Nanobody variants against an XkdX family protein

The target is an XkdX family protein, or possibly one domain of it: MAKVKTYEFWFVQNKMYASKTIKRVHWWNKWLIMYGCIVLAKCKFKAIDITDEDALTIAKIEFEEDGYYEEVMGVRV

The starting nanobody is: QLQLVESGGGLVQAGGSMRLSCAASRNIYRYEIGWHRQAPGKQRELVAKIIVTSINYADSVKGRFTISRDNTKNTVYLQMNSLKVEDTAVYYCAAHDLRTETDYWGQGTQVTVSS

Here is the predicted structure of the unmutated complex.
């Protein structure tokens, strides 16, 4: 029986660097992300039988639809 | 709203091949897209689905059917090879939006496999 997985991603800006990235959120890393980053947007969904890489791709597309694009040192990635 | 239009169905002899198309009214890359079929007197069943790079098939069609997607045309295809009479059904394209949990369905296209 396939299991439903919940995926949570935050689009964040690093407080120390000119970087905007997508991070996958887990219970164990949530406070670390908030300590080092400014959370600009959130994306959460459930899916069955997808890879973590594909889930990230979905999140990236959803963030881009809302105007959030990843950047590292000012360069869109 | 998302609109789906199936095409490509028709009559084909057993052992033959056919390609179905599902044209979407907008970009569908982030959607879970699938083909379902319903034979007379039977329940609708999933045939194949694709989401990003993940593909799943019903056991009854593995090795014979191939789902693919052309994102530039917002179109999903079902290539059906080695067709059997039991593949006769109305084939429906469906999309599931993971964010809103909303389902969209096409009107269906008839596939008839004659012996």

The site combines an acidic helix, running through target Asp54 to Asp66, with a strand from Lys42 to Ala47 and a loop carrying Asp49 and Ile50. Target Phe45, Ile58 and Ile61 offer hydrophobic surface among the charges. Numbering is sequential along each chain and follows no antibody scheme. All structures and changes in binding described here come from computation, with nothing measured at the bench.

1. The S54A variant is one to drop, as it is predicted to bind worse than the starting design. Binder Ser54, in CDR2, hydrogen-bonds to target Asp54 through both side chain and backbone. Alanine has no hydroxyl, and the candidate cannot be placed reliably on the target, which suggests that a small polar group is useful here.

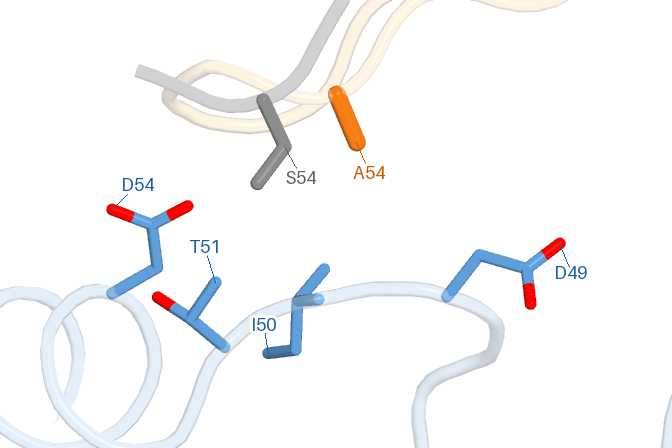
S54A is shown with the old side chain in gray, the new one in orange, and target Asp49, Ile50, Thr51 and Asp54 in blue. The close-ups each come from a single predicted structure, whose polar contacts are dashed; the description keeps to bonds found in a majority of the models.

2. The R99K and T102I mutations leave predicted affinity about where it was. In CDR3, Lys99 rests against target Glu62 as the arginine did and adds a salt bridge, while binder residue 102 makes no lasting contact in either form. The starting design remains the current lead.

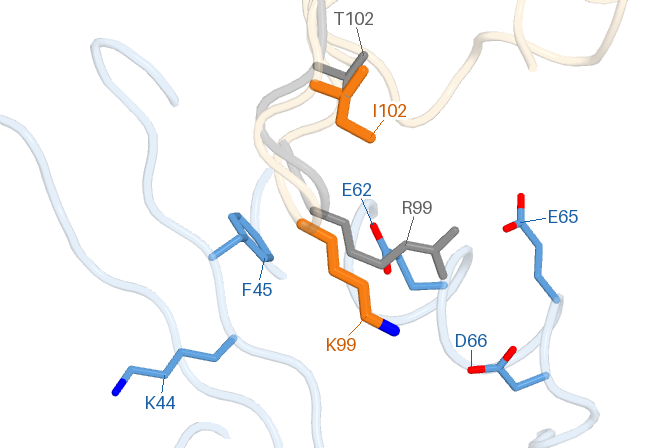
R99K and T102I are shown with target Lys44, Phe45, Glu62, Glu65 and Asp66.

3. If I had to sum up the prediction for S54I with R99H in a word, it'd be worse. The binder gives up the hydroxyl that bonds to target Asp54 and the arginine lying against target Glu62. No dependable binding geometry emerges, so I cannot divide the blame.

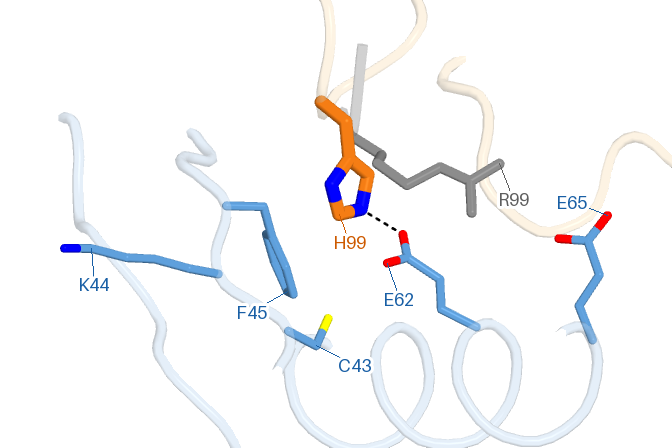
R99H is shown with target Cys43, Lys44, Phe45, Glu62 and Glu65.

4. The R30K variant is a keeper, predicted to bind far better, and becomes the current lead. In CDR1, Arg30 lies against target Ile61 and Glu65 and forms salt bridges with Glu62 and Glu65. Lysine keeps all of this and also packs against Glu62, although binder Tyr29 loses touch with target Thr57. The slimmer cation may simply fit better between the two glutamates.

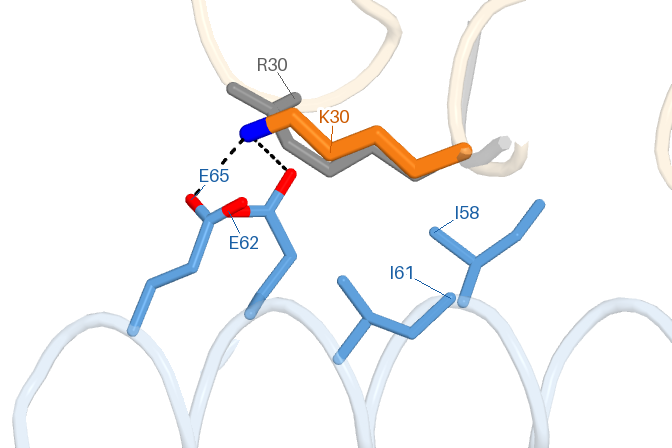
R30K is shown with target Ile58, Ile61, Glu62 and Glu65.

5. The D97S and T100Y mutations boost predicted affinity greatly, and both are carried forward. Binder Asp97, in CDR3, holds a negative charge close to target Glu62, whereas the neutral serine only grazes it. Binder Tyr100 brushes target Glu62 and Asp66, where threonine made no stable contact. Elsewhere, binder Arg26 gains a salt bridge to target Glu65, Tyr29 regains target Thr57, and Arg99 hydrogen-bonds to the backbone of target Lys42. Relief of charge repulsion is a plausible cause, though neither mutation is tested alone.

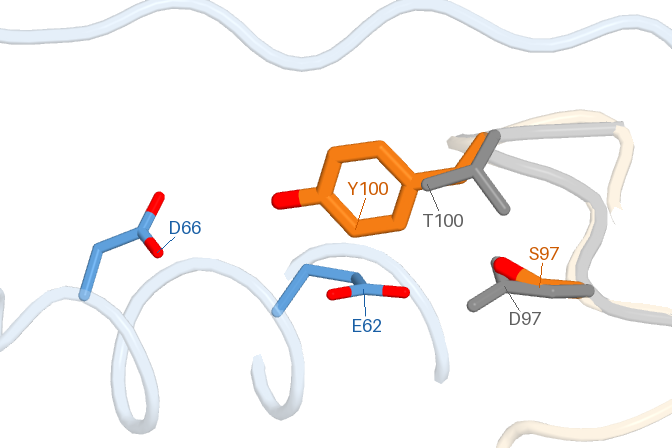
D97S and T100Y are shown with target Glu62 and Asp66.

6. For K30Y, V52P and N56H together, my summary of the prediction is far worse. The candidate has no trustworthy pose, so I can only point to what it gives up. Binder Lys30 supplied salt bridges to the helix, Val52 sat against target Asp54, Thr57 and Ile58, and Asn56 merely skimmed target Asp49. Both the lost charge and a proline constraining CDR2 could contribute.

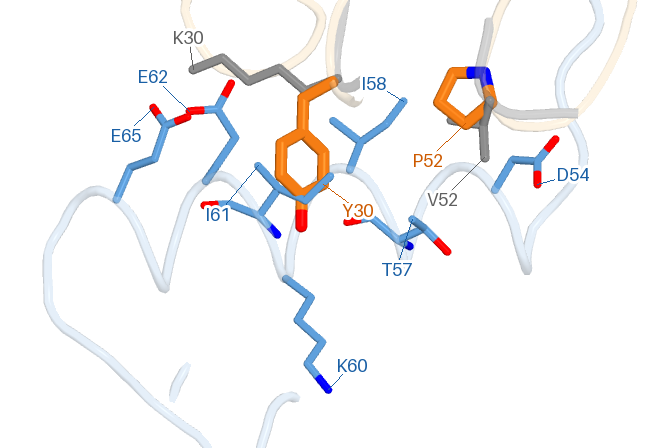
K30Y and V52P are laid onto the earlier design's pose, beside target Asp54, Thr57, Ile58, Ile61, Glu62 and Glu65.

7. The I51P and R99N variant is a discard, expected to bind far worse. In the current lead, binder Ile51 contacts target Ile50 and Ile58, while Arg99 links target Lys42 and Cys43 on the strand with Glu62 and Asp66 on the helix. Asparagine lacks that reach and charge, and proline may distort CDR2, but the new complex is too uncertain to show either effect.

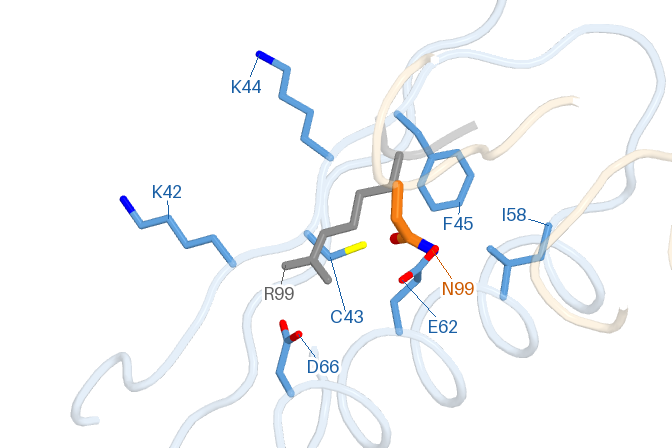
R99N is laid onto the earlier design's pose, beside target Lys42, Cys43, Glu62 and Asp66.

8. The Y29L, V52Q and L98F mutations compromise predicted affinity. Binder Tyr29 lay against target Thr57 and Ile61, and leucine hardly reaches Ile61. Binder Gln52 keeps the valine's partners, and Phe98 in CDR3 adds target Ile58 to the leucine's contacts with Phe45 and Ala47. Its neighbor Arg99, however, loses target Lys42 and Cys43, so the larger ring may be shifting the loop.

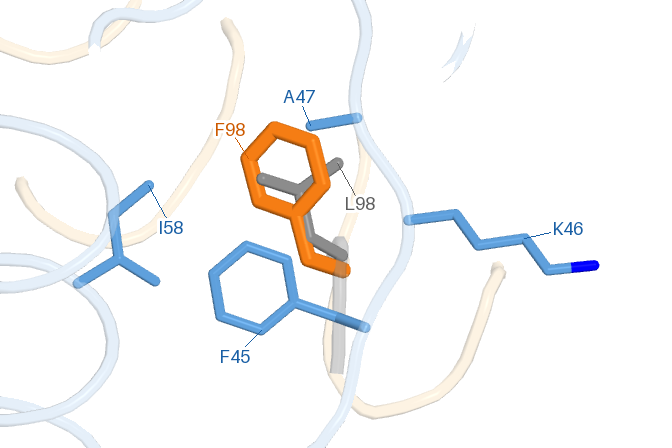
L98F is shown with target Phe45, Lys46, Ala47 and Ile58.

9. In a word, S54R with L98F and T102I is predicted to be worse. Binder Arg54 trades the bond to target Asp54 for one to the Asp49 backbone and a contact with Thr51, while binder residue 102 stays uninvolved. Phe98 again reaches target Ile58, which binder Ile51 now loses, and Arg99 again lets go of target Lys42 and Cys43. That repetition casts suspicion on the phenylalanine without isolating it.

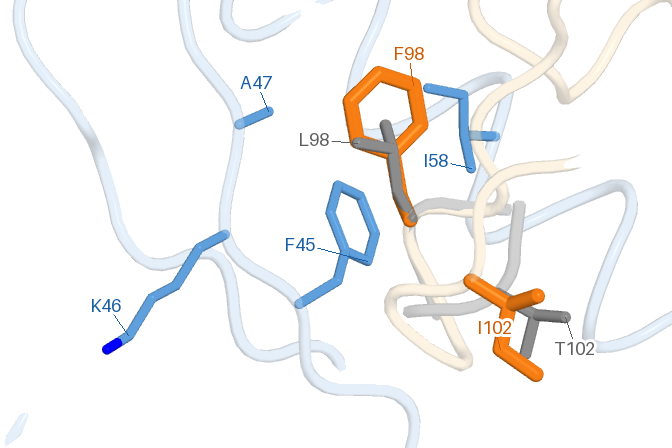
L98F and T102I are shown with target Phe45, Lys46, Ala47 and Ile58.

10. The I51V, V52Q and S54T variant brings no real gain or loss in predicted binding and is not kept. Binder Val51 holds target Ile50 but loses Ile58, and binder Gln52 holds target Asp54 and Ile58 but loses Thr57. The hydrogen bond from binder position 54 moves from target Asp54 to the backbone of Asp49, a residue the threonine also leans on. CDR2 seems to tolerate some rearrangement.

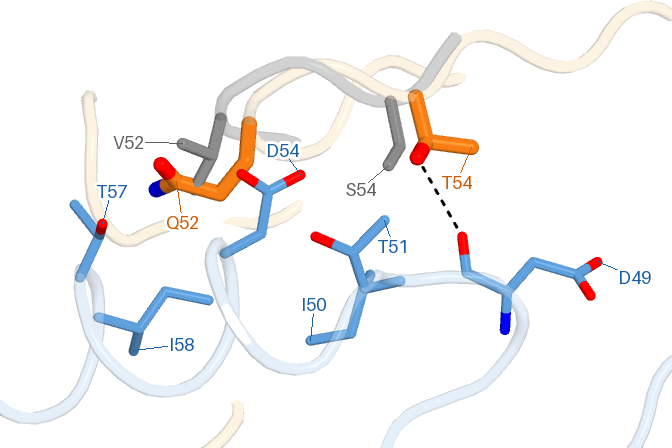
V52Q and S54T are shown with target Asp49, Asp54, Thr57 and Ile58.

11. The Y29V, I51V and S54N mutations raise predicted affinity, making this candidate the current lead. Binder Val29 keeps target Ile61 but not Thr57, and Val51 keeps target Ile50 but not Ile58. Binder Asn54 bonds to the backbone of target Asp49 in place of Asp54. These sparser contacts do not explain the gain.

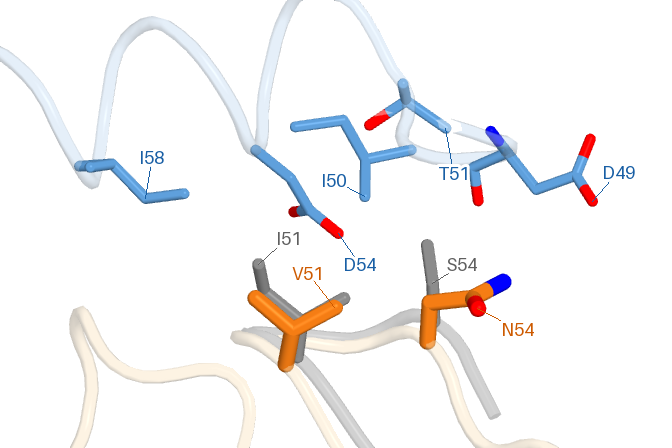
S54N and I51V are shown with target Asp49, Ile50, Asp54 and Ile58.

12. If I had to sum up T53N, L98Q and R99Y, it'd be far worse in predicted binding. Binder Thr53, in CDR2, grips target Asp54 with side-chain and backbone hydrogen bonds, whereas asparagine makes only glancing contact. Binder Gln98 still meets target Phe45 and Ala47, but brings a polar amide to a hydrophobic patch. Tyr99 rests on target Cys43 and Glu62 without the arginine's salt bridges or backbone bond, and binder Lys30 no longer packs against target Glu65. Any of these changes could matter.

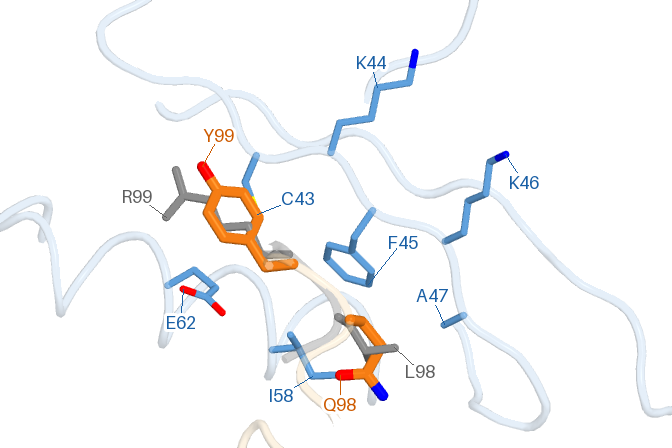
R99Y and L98Q are shown with target Cys43, Phe45, Ala47 and Glu62.

13. The T53S and R99G variant is another to drop, with much weaker computed binding. Binder Ser53 preserves the hydrogen bonds to target Asp54 and loses only the packing. Gly99 scarcely meets target Phe45 and Glu62, and the links to Lys42, Cys43 and Asp66 are gone. I suspect the missing arginine most, though the serine may share the cost.

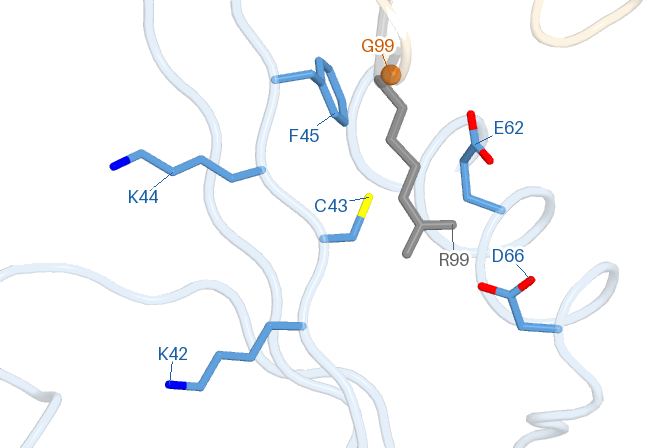
R99G is shown with target Lys42, Cys43, Phe45, Glu62 and Asp66.

14. The T53H and R99N mutations cut modelled affinity sharply. Binder His53 still touches and hydrogen-bonds to target Asp54, but the backbone bond is lost. Binder Asn99 retains only packing against target Glu62, consistent with this acidic patch preferring a long, positive side chain.

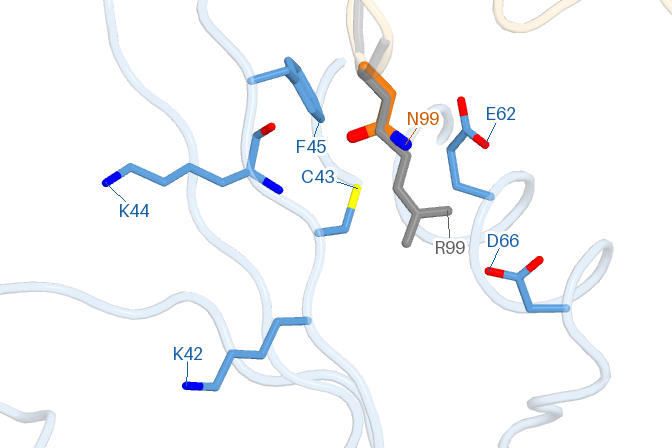
R99N is shown with target Lys42, Cys43, Glu62 and Asp66.

15. My one word for the predicted effect of S97Y is neutral. Binder Tyr97 packs against and hydrogen-bonds to target Glu62, which serine only grazed, and binder Asn54 gains a backbone bond to target Asp54. Binder Lys30 loses its packing against target Glu65, perhaps offsetting those gains. The current lead keeps its serine.

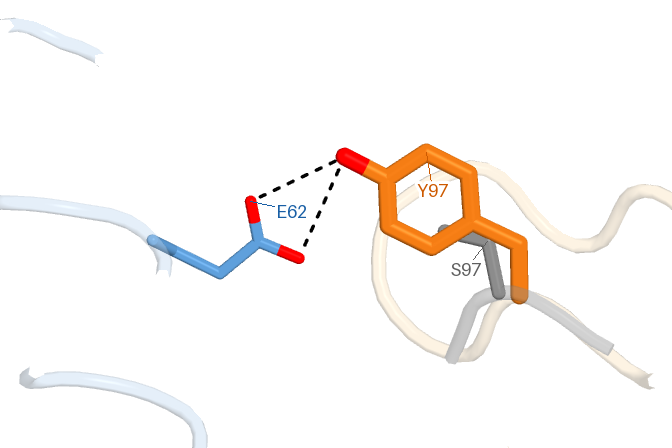
S97Y is shown with target Glu62.

16. The K30Y and L98F variant is a discard, predicted to bind far worse. Binder Tyr30 spreads over target Ile58, Ile61, Glu62 and Glu65 and hydrogen-bonds to Glu65, but cannot form the lysine's salt bridges. Phe98 adds target Ile58, and binder Lys49 and Asn54 gain hydrogen bonds to target Ile48 and Asp54, respectively. Against that, binder Arg26 loses its salt bridge, Val29 leaves target Ile61, and Thr53 stops packing against target Asp54. The added aromatic surface apparently cannot make up for these losses.

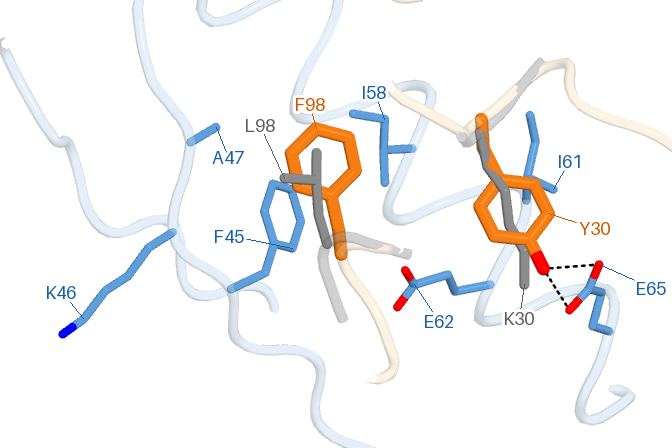
K30Y and L98F are shown with target Phe45, Ala47, Ile58, Ile61, Glu62 and Glu65.

The best design overall is candidate 11, which carries Y29V, R30K, I51V, S54N, D97S and T100Y. Its interface is modelled with confidence, and it is predicted to bind far better than the start.

Its sequence is: QLQLVESGGGLVQAGGSMRLSCAASRNIVKYEIGWHRQAPGKQRELVAKIVVTNINYADSVKGRFTISRDNTKNTVYLQMNSLKVEDTAVYYCAAHSLRYETDYWGQGTQVTVSS

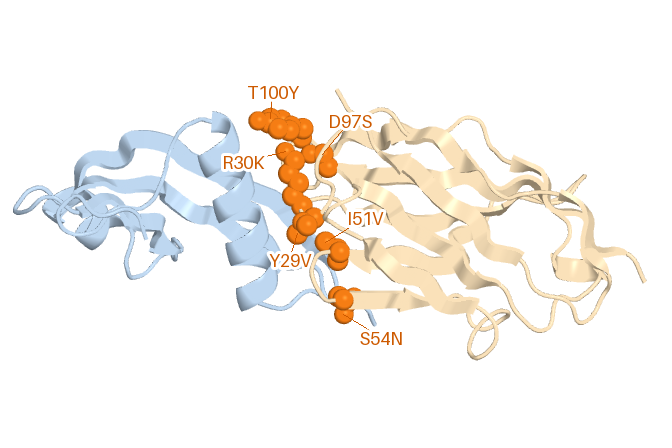
The final complex is shown with the target in pale blue, the binder in pale orange, and side chains that differ from the start as orange spheres.

The predictions favor a binder that meets the acidic helix with positive charge. Binder Lys30 pairs with target Glu62 and Glu65, Arg26 with Glu65, and Arg99 with Glu62 and Asp66 while also reaching the strand. Lysine over arginine at binder position 30 is the only gain traced to a single mutation. At position 99, lysine appears tolerated in the starting design, whereas every candidate that removes the charge fares worse, always alongside other mutations.

Around those charges, the predictions favor modest aliphatic side chains: binder Val29 on target Ile61, Val51 on Ile50, Val52 on Thr57 and Ile58, and Leu98 on Phe45 and Ala47. They also favor binder Thr53 bonded to target Asp54, a small polar residue at binder position 54, and an uncharged one at 97. With the caution that most were tested in combination, the changes to avoid are an acid near target Glu62, loss of charge at binder 30 or 99, proline at 51 or 52, a nonpolar residue at 54, and phenylalanine at 98.